# Editing a nanobody against a bacterial Fic family protein

The target, a bacterial Fic family protein: MTGQVTGQVQRLLNVIGNDAYSTKELMEILGLRHRQTFRDNYLLPAMEKGLIEMTIPAKPNSSKQKIRKVKNF

The starting nanobody, numbered sequentially along its chain: QVQLQESGGGLVQPGGSLRLSCAASGFTSSVLAMSWVRQAPGEGREWVSDIVIRFGLTFYADSVKGRFTIARDNVKNTLYLLMDSLKSDDTAVYYCARIDRSDEYIPGSYIYHWGQGTQVTVSS

Co-folded model of the target and the binder:
């Protein structure tokens, strides 16, 4: 884990692990019903710190799009 | 100074279409996300759609999925909501919102900027 992150971001990273999930799957696993909560407390802070990335960045809205942790190597 | 201006609302029959626009003025370098939110008479605000700017990811409320499309023109710095198959339940004032980084020294802190809204009325 690099830098300081909130407990919610840490939970997101733990849920993702070494896999990739859609945003819908992540919300389900995290128990979130409100998209603004997911966006503001999980997605945006993790994205801004460079901790997550998309698997298909060229097609942001692909039905196969997933989110994974950034690998720093 | 950020200013948001919605336009494109109006009166339309059920099944019709409208395109809402939200033009921003001022700096845009700190923009994290943009949203459409609506409020029907006598009700609270209902979130409609988001776009996360860096990733280009879009999200929709279940009530509009498949009928509405959020899009952004990066050249004109304009947010759109393309509304198709409109129903009477879509009648509301539609606001755009912009979510910015609030302070470069406090990561994860956000500022919301709101427009003045544009009226959409779906009536036969």
């Amino acid at each position: 884990m690099t830098g300081q992150v909130t407990g919610q971001v840490q939970r997101l990273l733990n849920v993702i692990g070494n896999d990739a999930y859609s945003t819908k799957e992540l919300m389900e696993i995290l128990g979130l019903r409100h998209r603004q909560t997911f966006r503001d407390n999980y997605l945006l802070p993790a994205m801004e710190k460079g901790l997550i990335e998309m698997t298909i960045p060229a097609k942001p809205n692909s039905s196969k799009q997933k989110i994974r942790k950034v690998k720093n190597f | 100074q950020v200013q948001l201006q919605e336009s494109g609302g109006g009166l339309v029959q059920p099944g019709g279409s409208l395109r809402l626009s939200c033009a921003a003025s001022g700096f845009t370098s700190s923009v994290l996300a943009m949203s459409w939110v609506r409020q029907a008479p006598g009700e609270g605000r209902e979130w409609v759609s988001d776009i996360v700017i860096r990733f280009g990811l879009t999200f929709y409320a279940d009530s509009v999925k498949g009928r509405f499309t959020i899009a952004r023109d990066n050249v004109k710095n304009t947010l759109y909501l393309l509304m198709d198959s409109l129903k009477s339940d879509d009648t509301a004032v539609y606001y755009c919102a912009r979510i910015d980084r609030s302070d470069e020294y406090i990561p994860g802190s956000y500022i919301y900027h709101w427009g003045q809204g544009t009226q959409v009325t779906v009536s036969s």

All structures and outcomes here are computed rather than measured, with each effect drawn from a comparison of predicted interfaces.

## The binder's CDR2 loop

Problem: What does F55→W, a larger aromatic side chain in CDR2, do for the starting design?

Solution: It ranks higher. Binder F55 rests against target M47, I52 and M54. Tryptophan keeps those partners and also reaches L43, E53 and I67, although binder L57 loses contact with M54. The broader ring probably covers this mostly hydrophobic patch of helix and strands better. This variant becomes the parent, the best design so far, on which the next step builds.

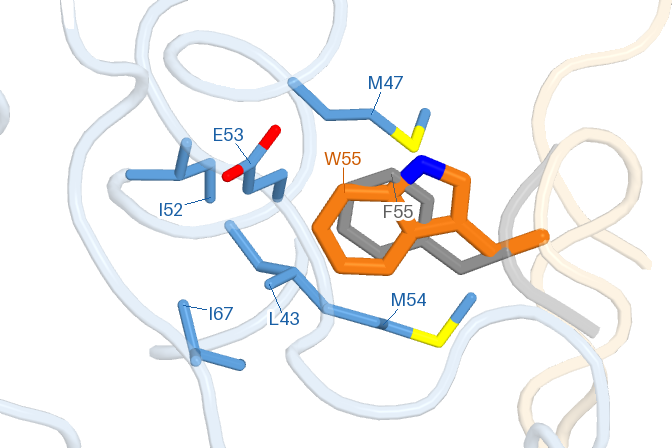
F55→W beside target L43, M47, I52, E53, M54 and I67, with the old side chain gray, the new one orange and target residues blue. Throughout, dashed lines are the polar contacts of just the one model drawn; the text goes by what most predictions agree on, which may be fewer bonds.

Problem: How does D50→W, also in CDR2, fare?

Solution: It ranks far worse and is dropped. Binder D50 lies against target R39 and forms a salt bridge with it. The variant has no reliable predicted pose, plausibly because tryptophan removes the matching charge and adds considerable bulk.

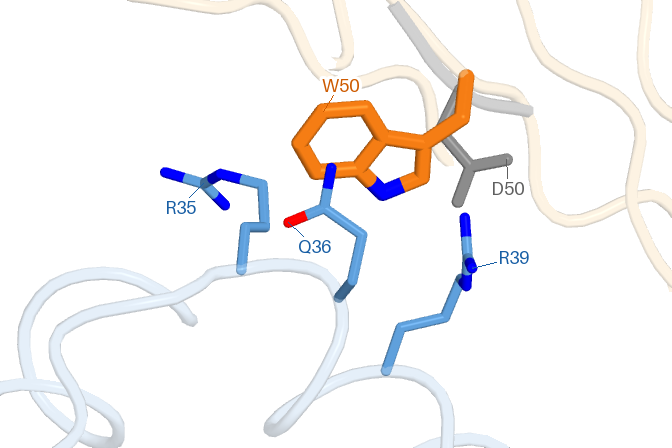
D50→W laid onto the parent's pose, near target R35, Q36 and R39.

Problem: What follows from W55→L, which trades the aromatic ring for a branched chain?

Solution: Affinity is expected to fall sharply, so W55 stays. With leucine, the binder can no longer be placed with confidence. Though hydrophobic, it is probably too small to span the target surface around M47, I52 and I67.

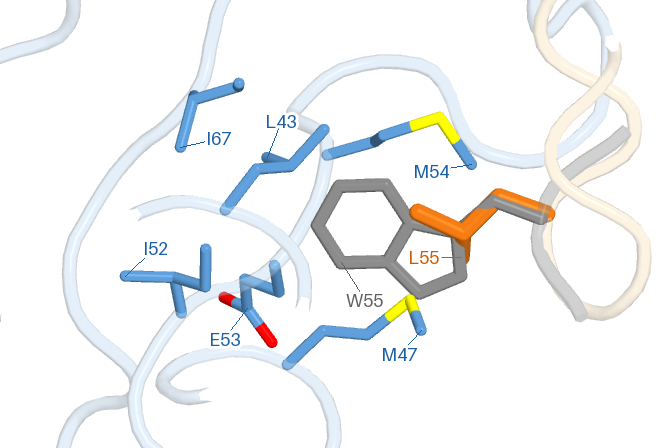
W55→L overlaid on the parent's pose, with target residues including M47, I52, M54 and I67.

## Along the target from R39 to E48

Problem: In CDR3, what is the effect of Y112→N?

Solution: The design ranks far lower, and the parent stands. Binder Y112 hydrogen-bonds to target R39 and D40, whereas the variant yields no trustworthy pose. Asparagine can form hydrogen bonds too, but likely lacks the reach.

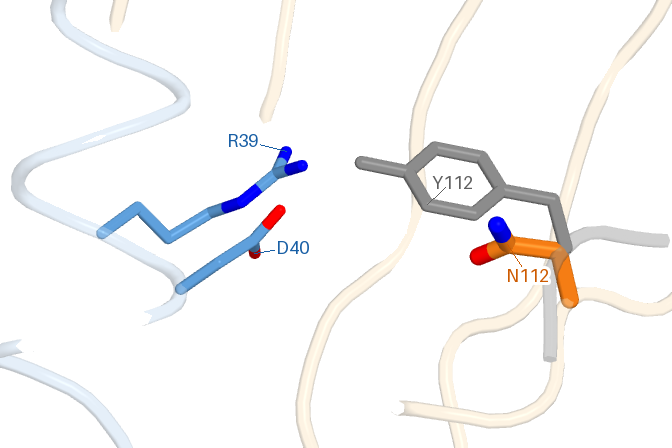
Y112→N beside target R39 and D40.

Problem: Does A33→V in CDR1 change the ranking?

Solution: Hardly, and the edit is not kept. Binder A33 only grazes target R39, while valine sits against both R39 and L44. Meanwhile, binder S35 loses its hydrogen bond to R39, and binder V52 its contact with L44. The gains and losses may cancel.

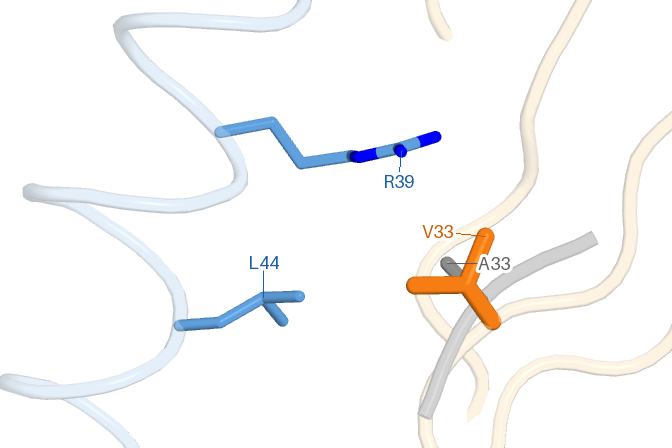
A33→V beside target R39 and L44.

Problem: What comes of R54→K + D103→P, in CDR2 and CDR3 respectively?

Solution: The pair is expected to enhance affinity, and both edits enter the parent. Binder K54 leans on target M47 just as arginine does, and neither residue at 103 has a lasting target contact. The contacts therefore don't explain the gain. Proline might stiffen CDR3, but neither edit can be credited alone.

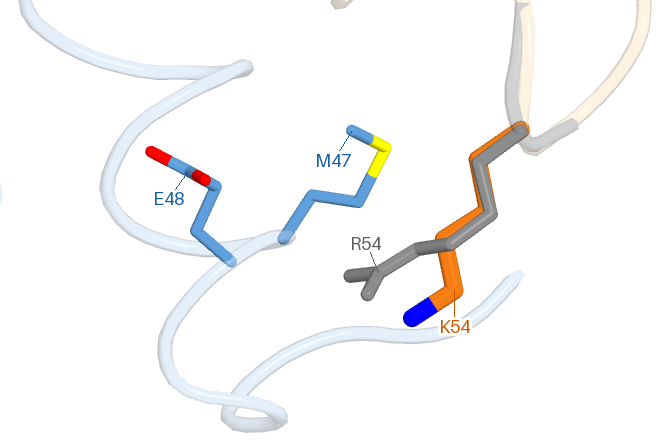
R54→K beside target M47 and E48.

Problem: Where does K54→R + Y110→N, again spanning CDR2 and CDR3, land?

Solution: It ranks lower and is set aside. Binder R54 still touches target M47, adding a hydrogen bond to its backbone and a salt bridge to target E48. However, binder Y110 lies against target D40 and L44 and bonds to the D40 backbone, while asparagine scarcely reaches either. Losing the ring may outweigh arginine's gains, though this step doesn't separate the edits.

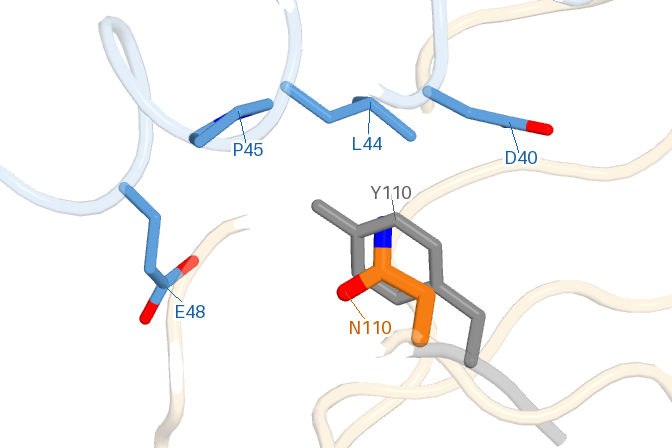
Y110→N beside target D40, L44, P45 and E48.

Problem: How does L32→R + T58→S, in CDR1 and CDR2, compare with the parent?

Solution: It ranks about level, so the parent stays. Binder R32 keeps leucine's contacts with target L44 and E48 and adds a salt bridge to E48. Binder S58 retains the backbone hydrogen bond to target N61 but loses threonine's side-chain bond and packing there. One edit may offset the other, or both may matter little.

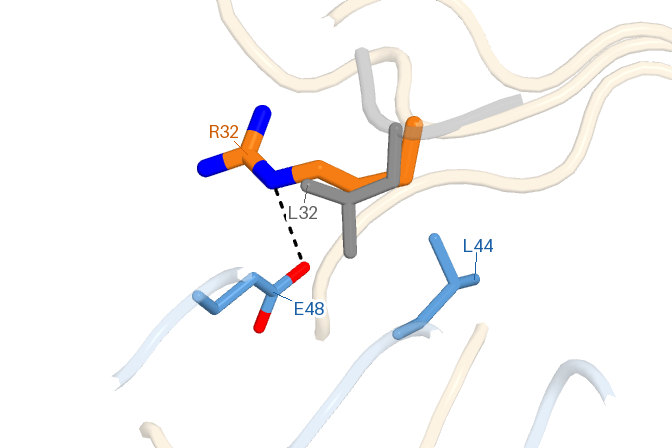
L32→R beside target L44 and E48.

## The target's helix and strand surface

Problem: What happens with V52→M, a longer hydrophobic side chain in CDR2?

Solution: It ranks far worse and is discarded. Binder V52 nestles against target L44 and M47, whereas methionine meets R39, L43 and L44. Its neighbours change too: binder W55 trades target L43 for L44 and E48, and binder L57 regains target M54. Binder K54 loses target M47, and binder S35 its bond to target R39. The longer chain seems to disturb the surrounding fit despite making new contacts.

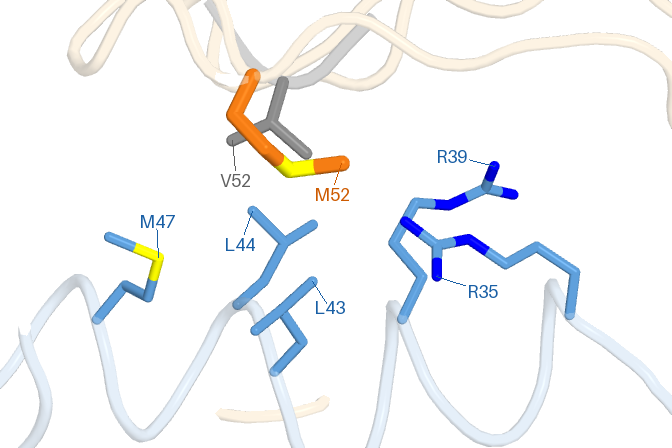
V52→M among target R35, R39, L43, L44 and M47.

Problem: What about S35→Y + L57→F, adding aromatic rings to CDR1 and CDR2?

Solution: These edits are expected to reduce affinity, and neither is kept. Binder L57 only skims the target, while phenylalanine settles against target T23, M54, P60 and Q65. Binder Y35 presses on target R39 in place of serine's hydrogen bond. Binder Y112 also loses its bond to R39, and binder W55 and F59 lose target L43. The added bulk may displace more useful contacts, though either edit could be responsible.

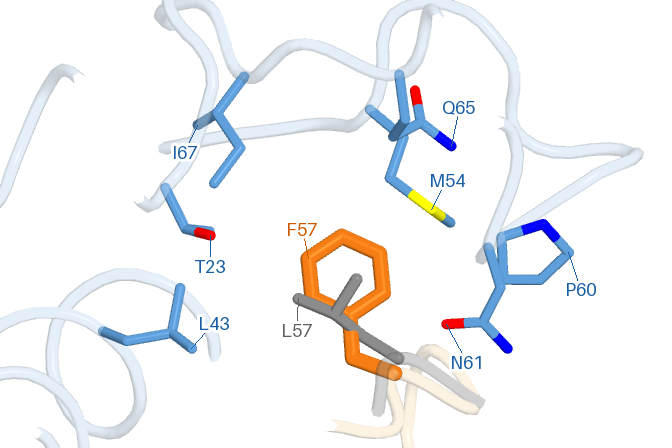
L57→F with target residues including T23, M54, P60 and Q65.

Problem: How does the design respond to W55→V in CDR2?

Solution: It ranks far lower, and tryptophan remains. No dependable pose emerges. As with leucine, a small aliphatic side chain probably cannot replace the ring's broad contact with the target's hydrophobic patch.

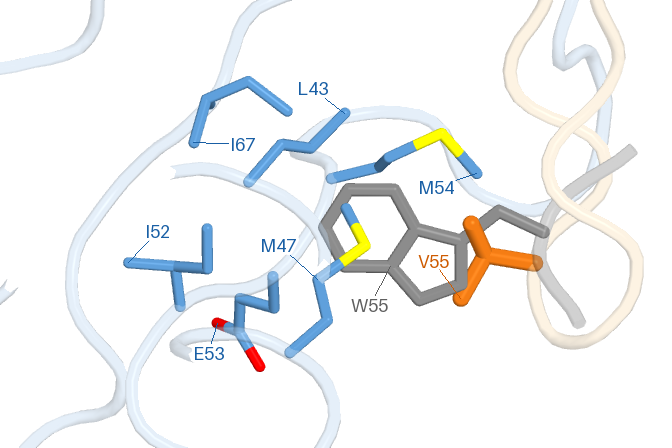
W55→V with target residues including M47, I52, M54 and I67.

Problem: What does A33→R + Y110→L, in CDR1 and CDR3, bring?

Solution: A large drop in predicted affinity, so the parent is unchanged. The binder's placement becomes uncertain. Arginine at 33 would put a bulky positive group near target R39, and leucine cannot make binder Y110's hydrogen bond to the target D40 backbone. Either or both could explain the result.

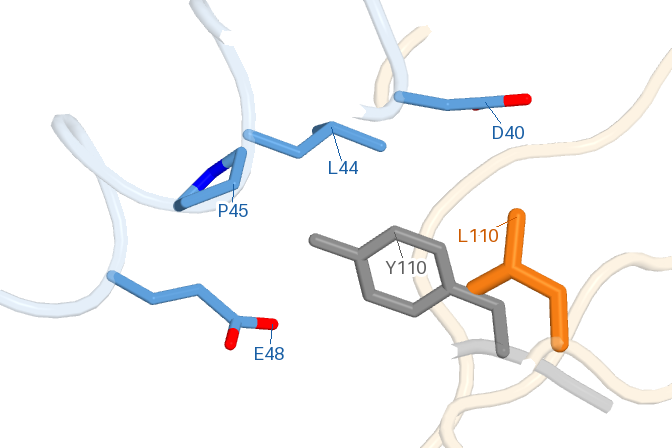
Y110→L beside target D40, L44, P45 and E48.

Problem: How does W55→F, restoring the starting residue, rank in this parent?

Solution: It ranks worse and is not carried forward. Phenylalanine holds on to target M47, I52 and M54 but gives up L43, E53 and I67. The setback is milder than with leucine or valine, suggesting that an aromatic ring suits this patch and a larger one suits it better.

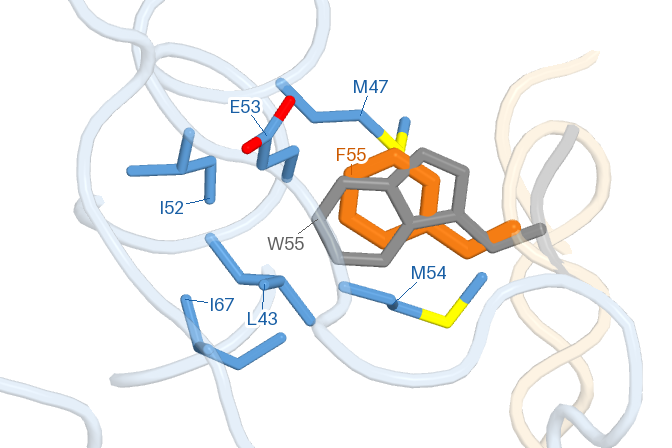
W55→F beside target L43, M47, I52, E53, M54 and I67.

## The target's charged residues and their neighbours

Problem: What is the outcome of Y112→T in CDR3?

Solution: The variant ranks lower, so tyrosine stays. Threonine makes no consistent target contact, forfeiting the hydrogen bonds to target R39 and D40, and binder V52 slips off target L44. As with asparagine, a short polar side chain appears unable to bridge the gap.

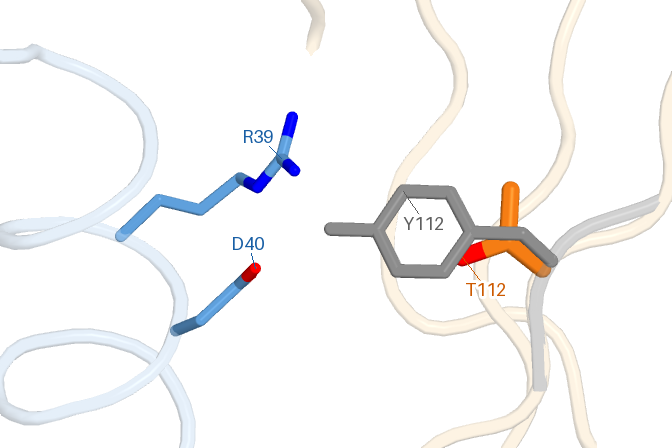
Y112→T beside target R39 and D40.

Problem: What does trimming a CDR3 side chain with R101→A do?

Solution: It is expected to reduce affinity and is dropped. Binder R101 lies along target E48 and forms a salt bridge with it, while alanine only brushes it. Binder V52 again loses target L44. The missing charge pair is the likely cause.

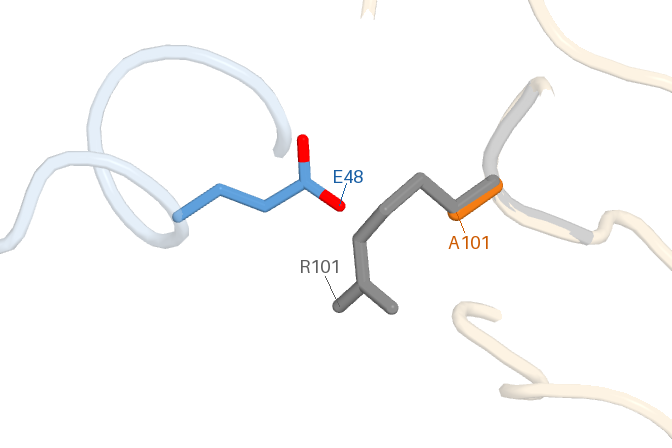
R101→A beside target E48.

Problem: And what does trimming a CDR2 side chain with F59→S do?

Solution: It ranks better and becomes the parent. Binder F59 rests on target T23, R35 and L43, whereas serine hydrogen-bonds to R35. Binder Y112 gains packing against target D40, although binder S35 loses its bond to target R39. A small polar residue may suit the charged R35 better than a ring does.

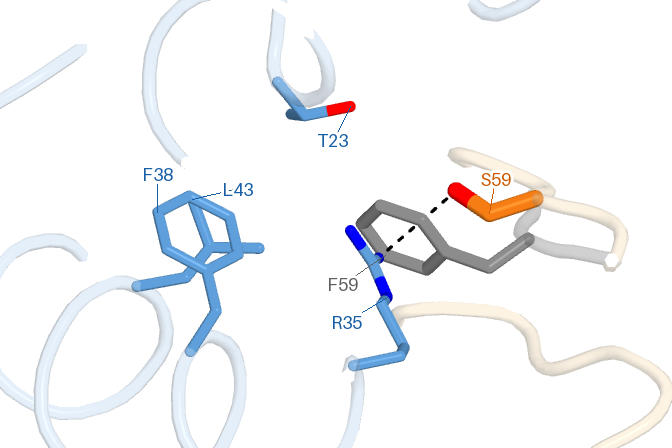
F59→S beside target T23, R35, F38 and L43.

Problem: How does V52→E, introducing an acidic side chain into CDR2, turn out?

Solution: It ranks far worse, and valine is retained. The prediction settles on no convincing pose. Binder V52 faces the nonpolar target residues L44 and M47, where burying a charge is probably costly.

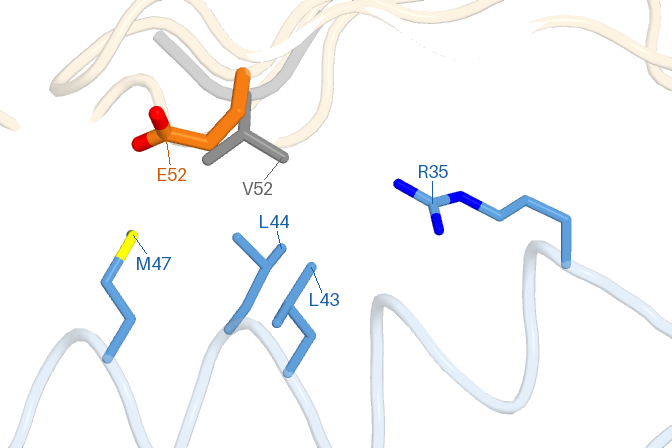
V52→E laid onto the parent's pose, near target R35, L43, L44 and M47.

## The whole interface

The best design carries R54→K + F55→W + F59→S + D103→P. It ranks far higher than the start, and its interface is predicted with confidence.

Its sequence: QVQLQESGGGLVQPGGSLRLSCAASGFTSSVLAMSWVRQAPGEGREWVSDIVIKWGLTSYADSVKGRFTIARDNVKNTLYLLMDSLKSDDTAVYYCARIDRSPEYIPGSYIYHWGQGTQVTVSS

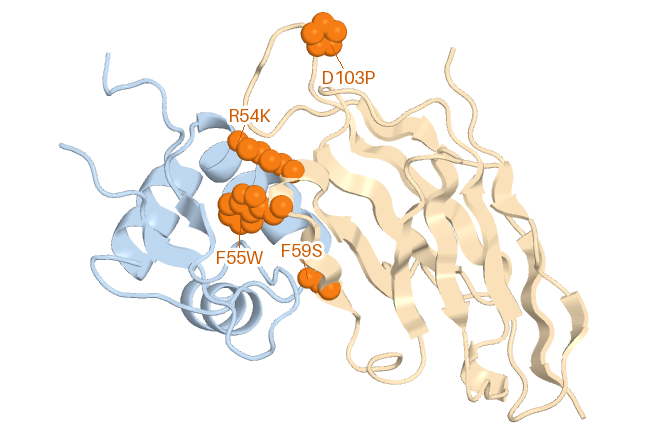
The final complex, with the target pale blue, the binder pale orange and side chains that differ from the start as orange spheres.

Against this target, the predictions favor a large aromatic at binder position 55, with tryptophan the best tried, covering the patch around target M47, I52 and M54. Beside it, they prefer a compact hydrophobic valine at binder position 52.

Around that core, they favor matched charges and polar groups with enough reach. In the final model, binder D50 pairs with target R35 and R39, and binder R101 with target E48. Binder Y112 hydrogen-bonds to target Q36, R39 and D40, while a small serine at binder position 59 suffices for target R35. Binder Y110, lying over target D40, L44 and P45, looks worth keeping, as do binder K54 and P103, though the evidence for each comes from paired edits.

The predictions argue against shrinking binder residues 55, 101 or 112, putting a longer or charged side chain at 52, or replacing the acid at 50 with a bulky ring. They also caution against adding bulk that wins new contacts at the expense of its neighbours' fit.